Tuning a minibinder against a glycosyltransferase domain

The starting design was a helical minibinder of 79 residues, set against a glycosyltransferase 2-like domain-containing protein. Its second helix lay along a surface rich in aromatic side chains, while the third and fourth met neighboring polar and greasy patches. All structures and outcomes described here were computed from models of the interface, and none was measured.

Target sequence: MARGDFVAILNSDDIYTLNRLDRLVAMQKETGAQCLFTDVVPISDSGAEFVVPAFGWNLWHQKNRNFYAQCGDLYTAFLKGNFMVTTSNLFMTAQAVQKVGKFCSLCYLHDYDFIFRMMLAFPGQVHYLQDEKLLYYRIHDGNTLGEAFPISVFA

Starting binder: SELMDRLWRRAPALLMLYMMFKQEMFMRRLNRMIRRGASDEELERLIDEHDRMRDEFERYVYGNGFTEKDLLEEYRRHQ

Structure prediction before any mutation:
């Protein structure tokens, strides 16, 4: 049961930076956003960061970030690709969670569908912290089962 | 493609759902190839292939006079 001002999600495979939650709370207070997400750093199974810009995953991620940088419109950027990457990147008000409700039952589309529904329910109130890499995303083959844990955040 | 045309004619939201699914499958394949040690050239070919498919999808959307917002509203209605 999420009883705080905000709800965050963390998949067991992913890692928050130490300052992620503090930074997101501060930015939420500044912007009034109902949902926030950040950039991510891809990591290996061992936790080694994939830092080379020419690495294919980084090329994909940067291309999708550039779509947003060019147009300033999250709807357009998300039609090009799910550059939020993982549900671990979601930080939401309790109000937003209540209004948008459940992830859809389509297993591969749940976060992609969810972010579109969030944008439709709260126009202009989804905030992307561009260039702030506050989440480590572990690359795996998709056969590894992870667990997602909602986190209640009090501010 | 013939599948994209069929989906679009039935409902724009169905083509959008198909493309969302293809993007997620692309990401899964990209991750698998990285895990298997695929070369930079192999990864770039996969990305280029996906980009061509996305370009075709965009031709259906913009070629029919839809904005991104119009497409998202069709998606919402189909829910």
């Amino acid at each position: 049961m999420a009883r705080g001002d905000f709800v965050a999600i963390l998949n067991s495979d992913d890692i928050y930076t130490l300052n992620r939650l503090d930074r997101l709370v501060a930015m939420q207070k500044e912007t009034g956003a109902q949902c926030l997400f950040t950039d991510v750093v891809p990591i290996s199974d061992s936790g080694a960061e994939f830092v080379v810009p020419a690495f294919g995953w980084n090329l994909w991620h940067q291309k999708n970030r550039n779509f947003y940088a060019q147009c300033g419109d999250l709807y357009t950027a998300f039609l090009k690709g799910n550059f939020m990457v993982t549900t671990s990147n979601l930080f939401m008000t309790a109000q937003a969670v209540q209004k948008v409700g459940k992830f859809c039952s389509l297993c591969y589309l749940h976060d992609y569908d969810f972010i579109f529904r969030m944008m439709l329910a709260f126009p202009g109130q989804v905030h992307y912290l561009q260039d702030e890499k506050l989440l480590y995303y572990r690359i795996h083959d998709g056969n590894t089962l992870g667990e997602a844990f909602p986190i209640s955040v009090f501010a | 493609s013939e599948l994209m045309d069929r989906l679009w004619r039935r409902a724009p939201a169905l083509l959008m759902l198909y493309m969302m699914f293809k993007q997620e499958m692309f990401m899964r394949r990209l991750n698998r190839m990285i895990r298997r040690g695929a070369s930079d050239e192999e990864l770039e070919r996969l990305i280029d292939e996906h980009d061509r498919m996305r370009d075709e999808f965009e031709r259906y959307v913009y070629g029919n006079g839809f904005t991104e917002k119009d497409l998202l509203e069709e998606y919402r209605r189909h829910q």

The first design made the swap L72V in the binder's fourth helix, where leucine had rested against target Y75 and F116. It scored above the start and became the current lead. Valine kept both neighbors and added target L120, suggesting that a compact hydrophobic side chain let the helix settle more snugly.

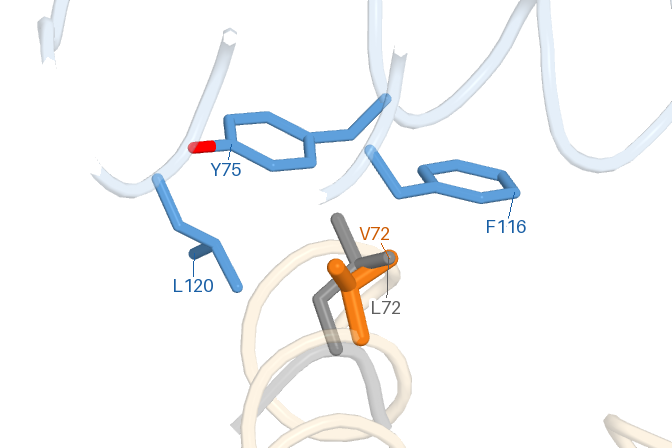
L72V beside target Y75, F116 and L120, with the old side chain gray, the new one orange and target residues blue. The close-ups each come from a single predicted structure, whose polar contacts are dashed; the text goes by what most predictions agree on, which may be fewer bonds.

Next came Q23N and N31H in the second helix. Q23 had touched target G81 and Y112, while N31 had hydrogen-bonded to target W57 and Y137 and leaned on I139. Predicted affinity rose, and both swaps were kept. The shorter N23 formed hydrogen bonds to target Y112 and the backbone of L79. H31 retained the W57 bond and laid its ring against Y137 and I139. Either improved fit could have been responsible.

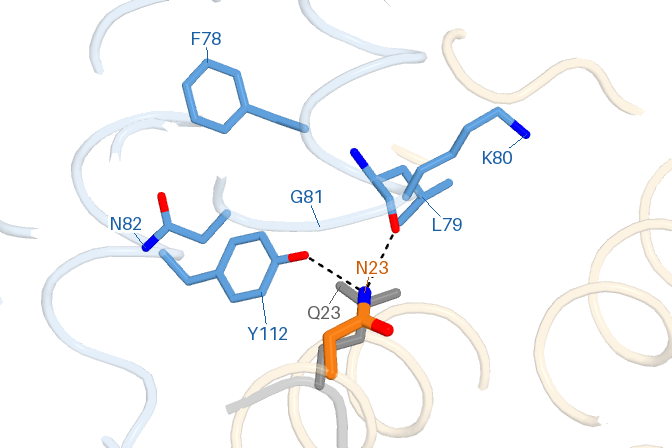
Q23N near target L79, G81 and Y112.

M27Q and E68Q followed, replacing a methionine on target W60 and a glutamate against target T76 and L79. The pair was predicted to be severely damaging. Both glutamines kept those neighbors, so the contacts explained little, although a polar amide may be a poor substitute for methionine against tryptophan.

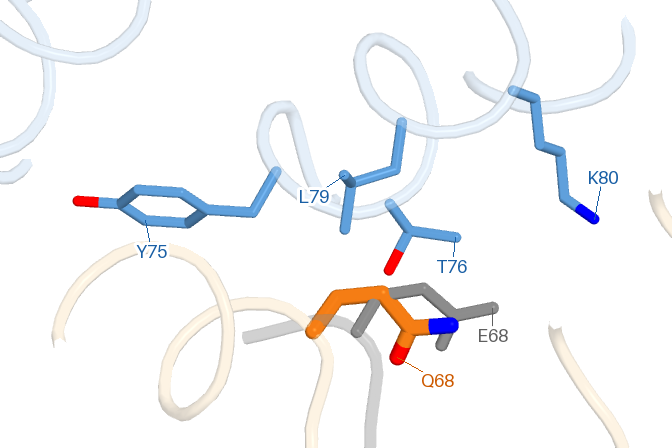
E68Q near target Y75, T76 and L79.

In the third helix, D51 formed a salt bridge with target K63, and R54 lay against target F67 and K80, hydrogen-bonding to the latter's backbone. With D51H and R54T, predicted affinity fell sharply. Histidine merely touched K63, while threonine bonded to K80 but no longer reached F67. Binder D55 picked up salt bridges to both lysines, apparently without making up for the lost charge pair or reach.

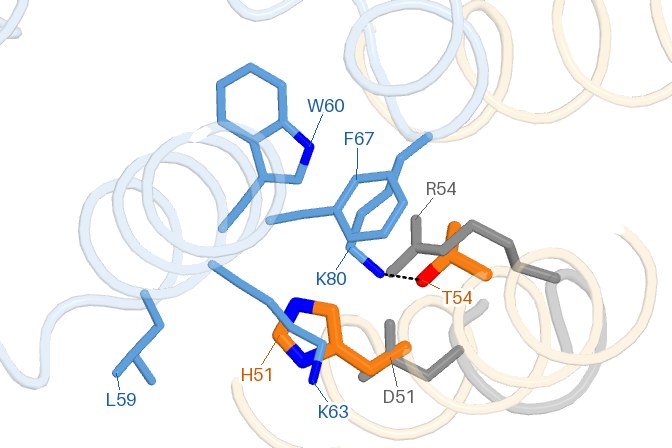
D51H and R54T near target K63, F67 and K80.

Another design combined F21W, at a phenylalanine resting on target Y108, with V72D, at the valine among target Y75, F116 and L120. It scored far below the current lead. Tryptophan found no stable partner, and aspartate lost F116. Placing a charge in that greasy patch was probably costly, though the lost aromatic contact may also have mattered.

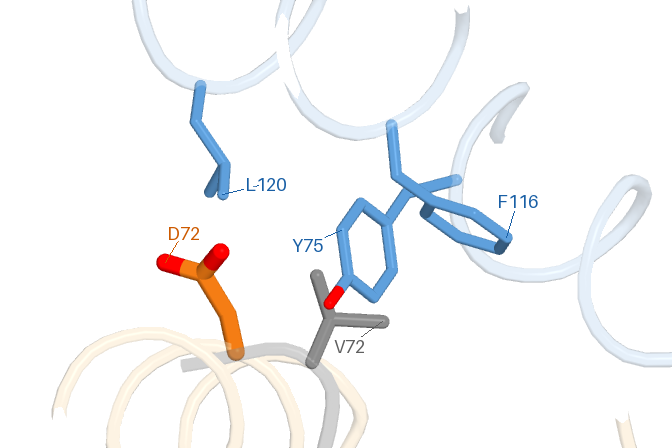
V72D beside target Y75, F116 and L120.

F21I and L30G changed the second helix's contacts with target Y108 and W57, respectively. The result was computed to be highly unfavorable. The binder adopted a different pose, with I21 on target F154 and G30 only grazing target Y75 and L120. Glycine offers no side chain and tends to loosen helices, which may have helped undo the original arrangement.

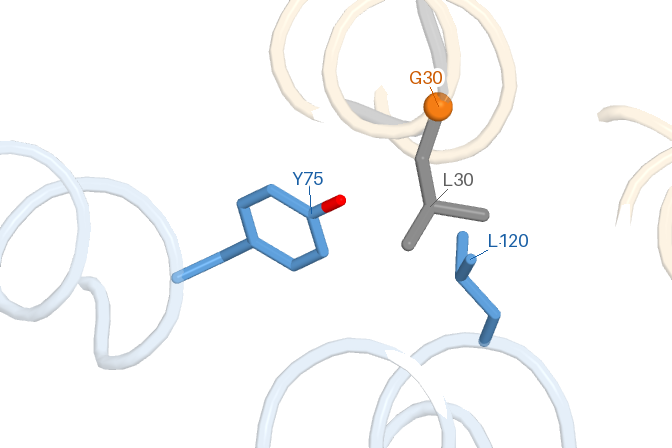
L30G near target Y75 and L120, with the old binder overlaid on the new pose.

M20 sat among target L109, Y112 and F116, while R35 paired with target D45 and touched H140 and D141. Swapping in M20L and R35Q was predicted to be tolerated, and the current lead stayed in place. Leucine kept both aromatic neighbors, and glutamine kept H140 and D141. The missing salt bridge therefore seemed dispensable.

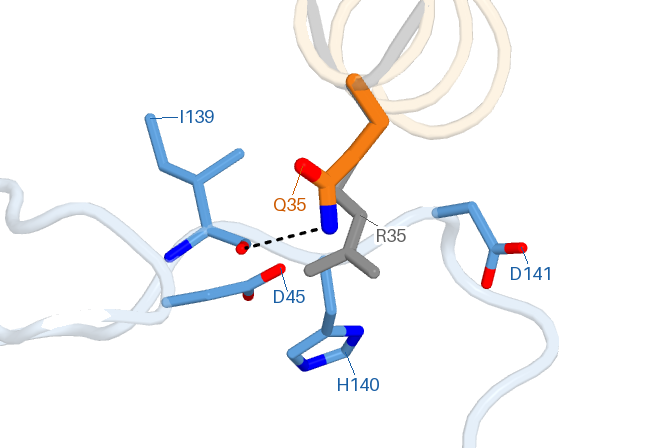
R35Q near target D45, H140 and D141.

L30P and Q79P altered the leucine on target W57 and the binder's final residue, which then only brushed target D113. This design scored far below the current lead, and its placement on the target could not be predicted reliably. Proline lacks the backbone hydrogen a helix needs, making the mid-helix swap the likelier problem.

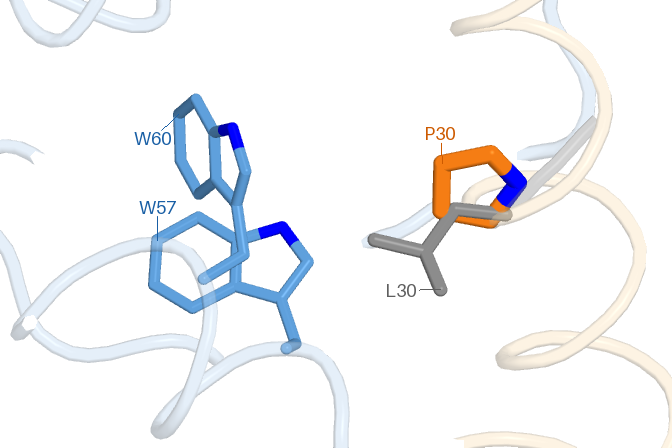
L30P near target W57 and W60, with the variant overlaid on the earlier design's pose.

E68Q was then paired with Y75F. E68 touched target T76 and L79, and the binder's Y75 hydrogen-bonded to target D113. Predicted affinity fell. Q68 retained only T76, while F75 rested on target F116, without the hydroxyl needed to bond to D113. That loss was a plausible cause, but E68Q could have contributed.

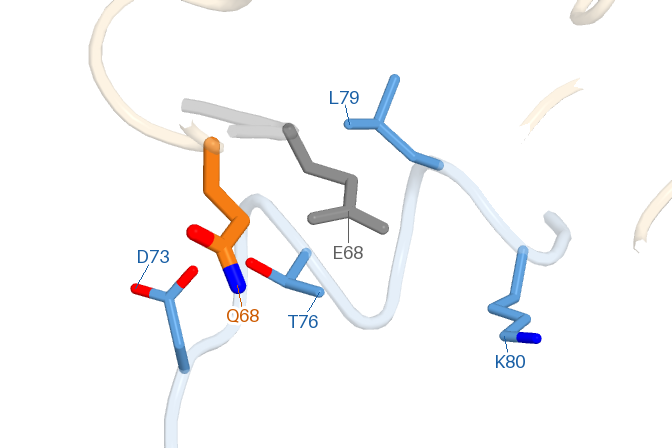
E68Q near target D73, T76 and L79.

E24Q and R54Q removed the charges from a glutamate on target Y108 and the arginine along target F67 and K80. Predicted affinity was essentially unchanged, and neither swap was kept. Q24 gained a hydrogen bond to the Y108 backbone and contact with target Y112. Q54 lost F67 but preserved the bond to the K80 backbone, suggesting that arginine itself was not required.

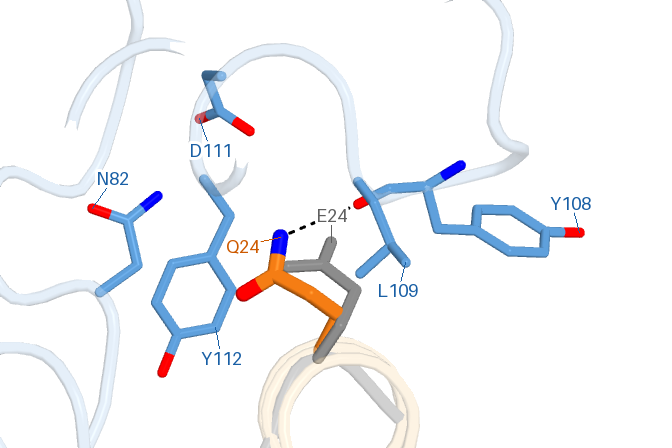
E24Q near target Y108, D111 and Y112.

The next design used F21M and H31F. F21 lay on target Y108, and H31 bonded to target W57 while touching Y137 and I139. The combination was predicted to be very damaging. Methionine shifted to target L109, and phenylalanine kept histidine's neighbors but could not form its hydrogen bond. Greasy contact alone may have been insufficient at either position.

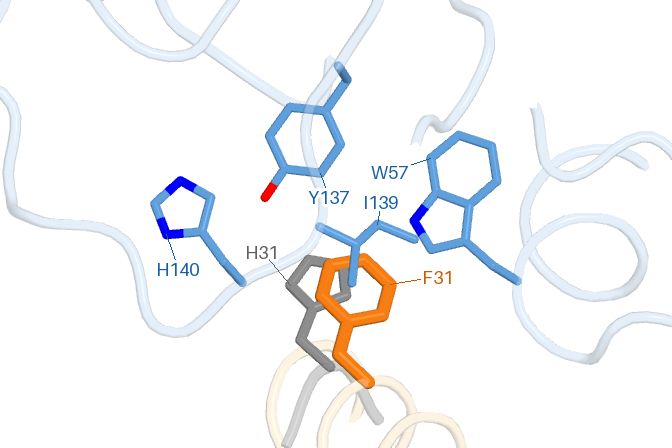
H31F among target W57, Y137 and I139.

I47V and E68S shortened an isoleucine against target G56 and the glutamate against target T76 and L79. The pair was predicted to be advantageous and became the current lead. V47 touched target L59 and K63 as well as G56, while S68 hydrogen-bonded to T76 and met target Y75. Binder D48 also gained a salt bridge to K63, and R54 a hydrogen bond to target N64. Smaller side chains may have allowed a closer approach, though neither swap was tested alone.

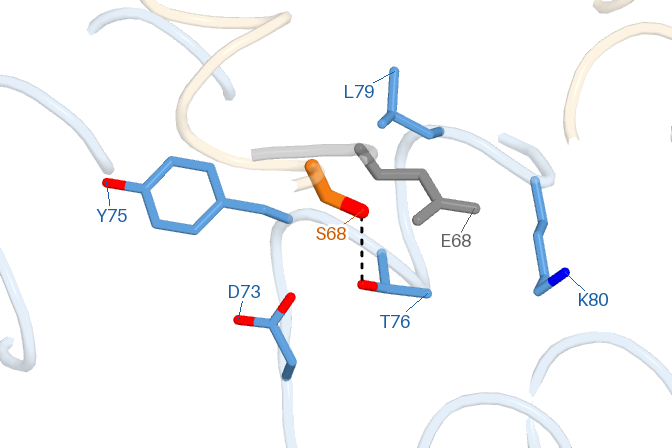
E68S near target Y75, T76 and L79.

R54M and R77K changed one arginine that engaged target N64, F67 and K80, and another with no consistent target contact. The design scored about level with the current lead and was set aside. M54 touched only K80, and K77 still had no steady partner. A long side chain at 54 seemed sufficient even without hydrogen bonds.

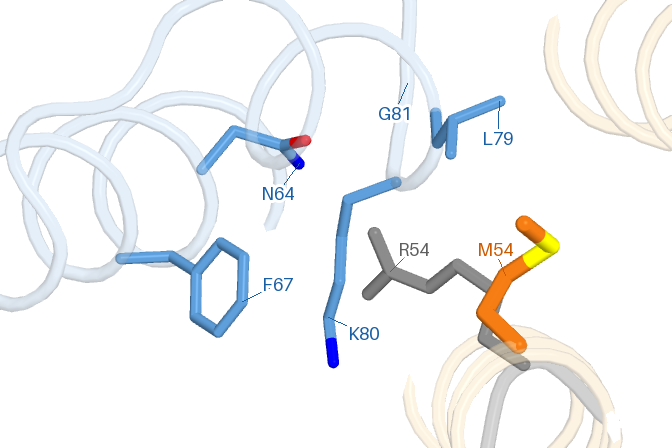
R54M near target N64, F67 and K80.

R54M was also tried with E24Q, again changing the arginine by target N64, F67 and K80 and the glutamate on target Y108. This was predicted to be tolerated, without displacing the current lead. Q24 bonded to the Y108 backbone and binder D55 paired with K80, but binder N23 lost its hydrogen bonds. The gains and losses may have canceled.

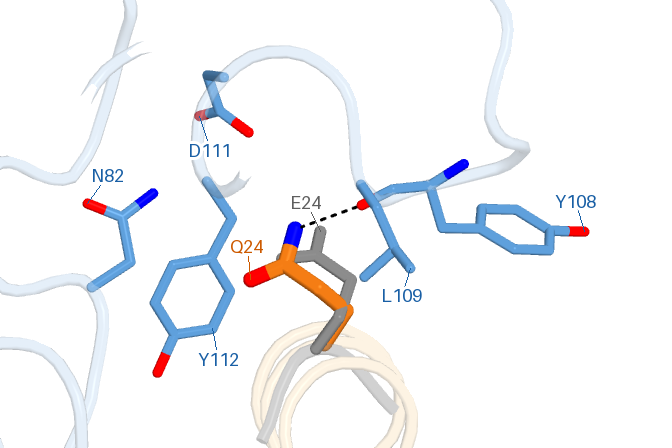
E24Q near target Y108, L109 and Y112.

V72W, on its own, replaced the valine among target Y75, F116 and L120. It was computed to be unfavorable. Tryptophan bonded to the target's Y75 backbone and reached L79, but lost L120. Binder M20 also left F116, and N23 lost its bond to L79. The large ring probably crowded the neighboring helix out of its fit.

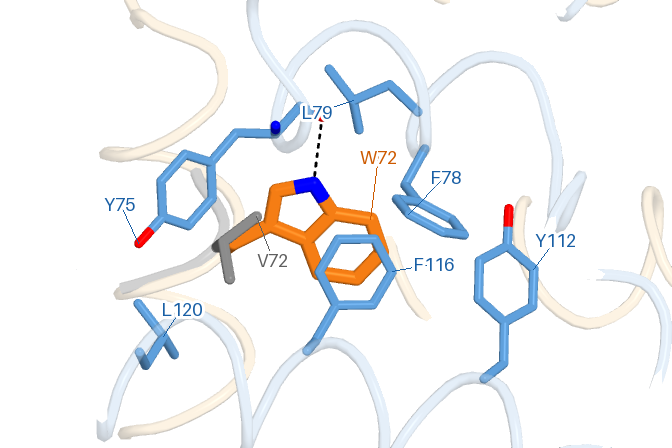
V72W among target Y75, L79, F116 and L120.

R54N and Y75E replaced the arginine by target N64, F67 and K80 and the tyrosine bonded to target D113. The design scored below the current lead. Asparagine retained only the bond to the K80 backbone, while glutamate brought a negative charge close to D113. Trading a hydrogen bond for repulsion likely hurt, and the shorter reach at 54 may have added to it.

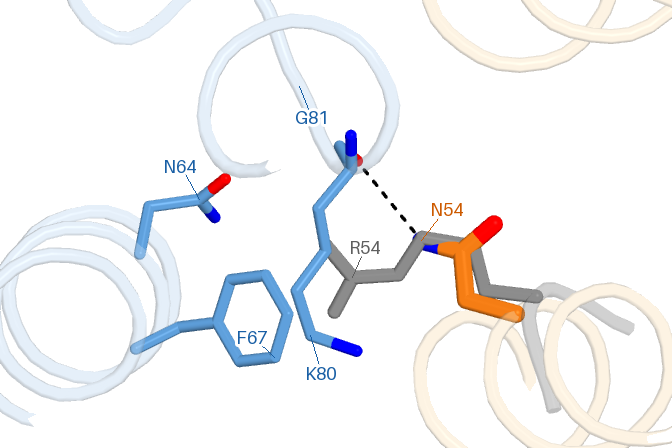
R54N near target N64, F67 and K80.

E24Q and F26L changed residues lying on target Y108 and W60, respectively. Predicted affinity held roughly steady, so the current lead remained. Q24 again bonded to the Y108 backbone, while leucine scarcely reached W60. Either the ring at 26 contributed little or the new bond offset its loss.

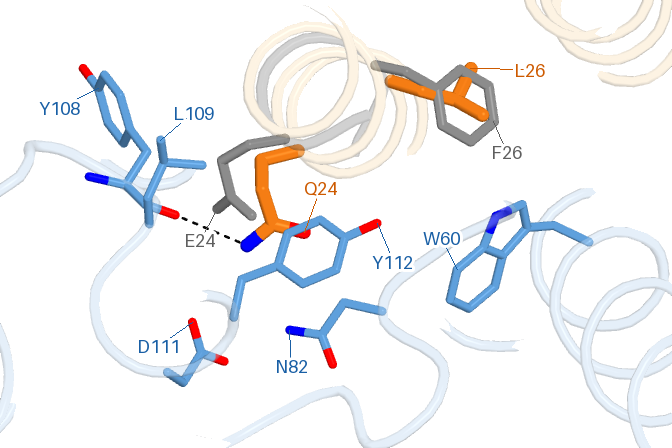
E24Q and F26L near target W60, Y108 and Y112.

R28 lay against target Y108, and binder Y75 bonded to target D113. With R28W and Y75K, predicted affinity dropped steeply. Tryptophan only skimmed target G142, and lysine made no lasting contact despite the nearby aspartate. Binder F21, E24 and M25 all lost Y108 too, suggesting that the packing around that ring had come apart.

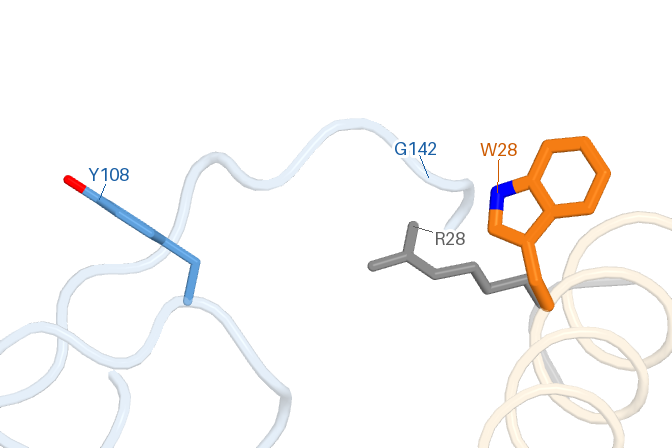
R28W near target Y108 and G142.

M16V and I34W changed a methionine on target L79 and F116 and an isoleucine among target F55, W57 and I139. The design scored about the same as the current lead and was not adopted. Valine lost F116, while tryptophan exchanged W57 for target F50. The site around position 34 appeared to have room for a larger ring, with no net benefit from the pair.

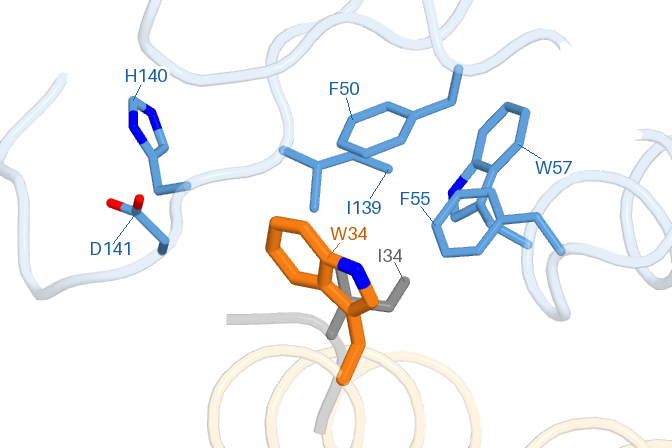
I34W among target F50, F55, W57 and I139.

The best design overall carried Q23N, N31H, I47V, E68S and L72V. It scored far above the start, with a confidently predicted interface.

Final binder: SELMDRLWRRAPALLMLYMMFKNEMFMRRLHRMIRRGASDEELERLVDEHDRMRDEFERYVYGNGFTSKDLVEEYRRHQ

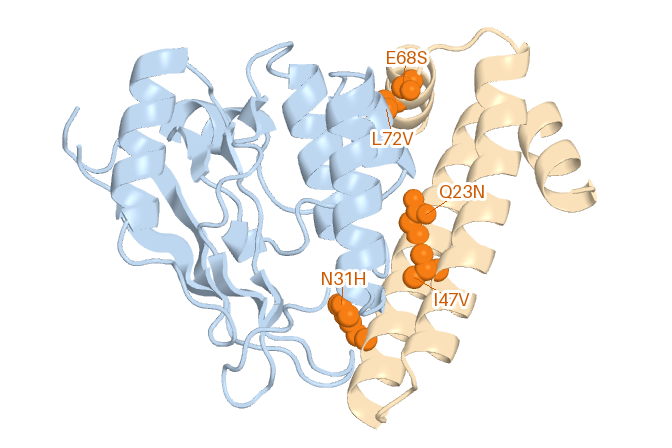
The final complex, with the target pale blue, the binder pale orange and side chains that differ from the start as orange spheres.

For this target, the predictions favored an intact second helix presenting hydrophobic side chains to aromatic ones: binder F21 on target Y108, M27 on W60 and L30 on W57. They also favored well-placed hydrogen-bonding groups, with binder N23 at target L79 and Y112, H31 at W57 and Y75 at D113. Compact side chains did best at binder positions 47, 68 and 72, where valine, serine and valine fitted against the target's helices. Acidic binder residues at 48 and 51 complemented target K63. Most of these preferences were inferred from paired swaps, with only position 72 tested alone.

There was more freedom at binder positions 16, 20, 24, 26, 34, 35 and 77, and at 54 among longer side chains. The predictions argued against bulk or negative charge at 72, glycine or proline at 30, replacing the tyrosine at 75, and swaps that pulled the second helix away from target Y108.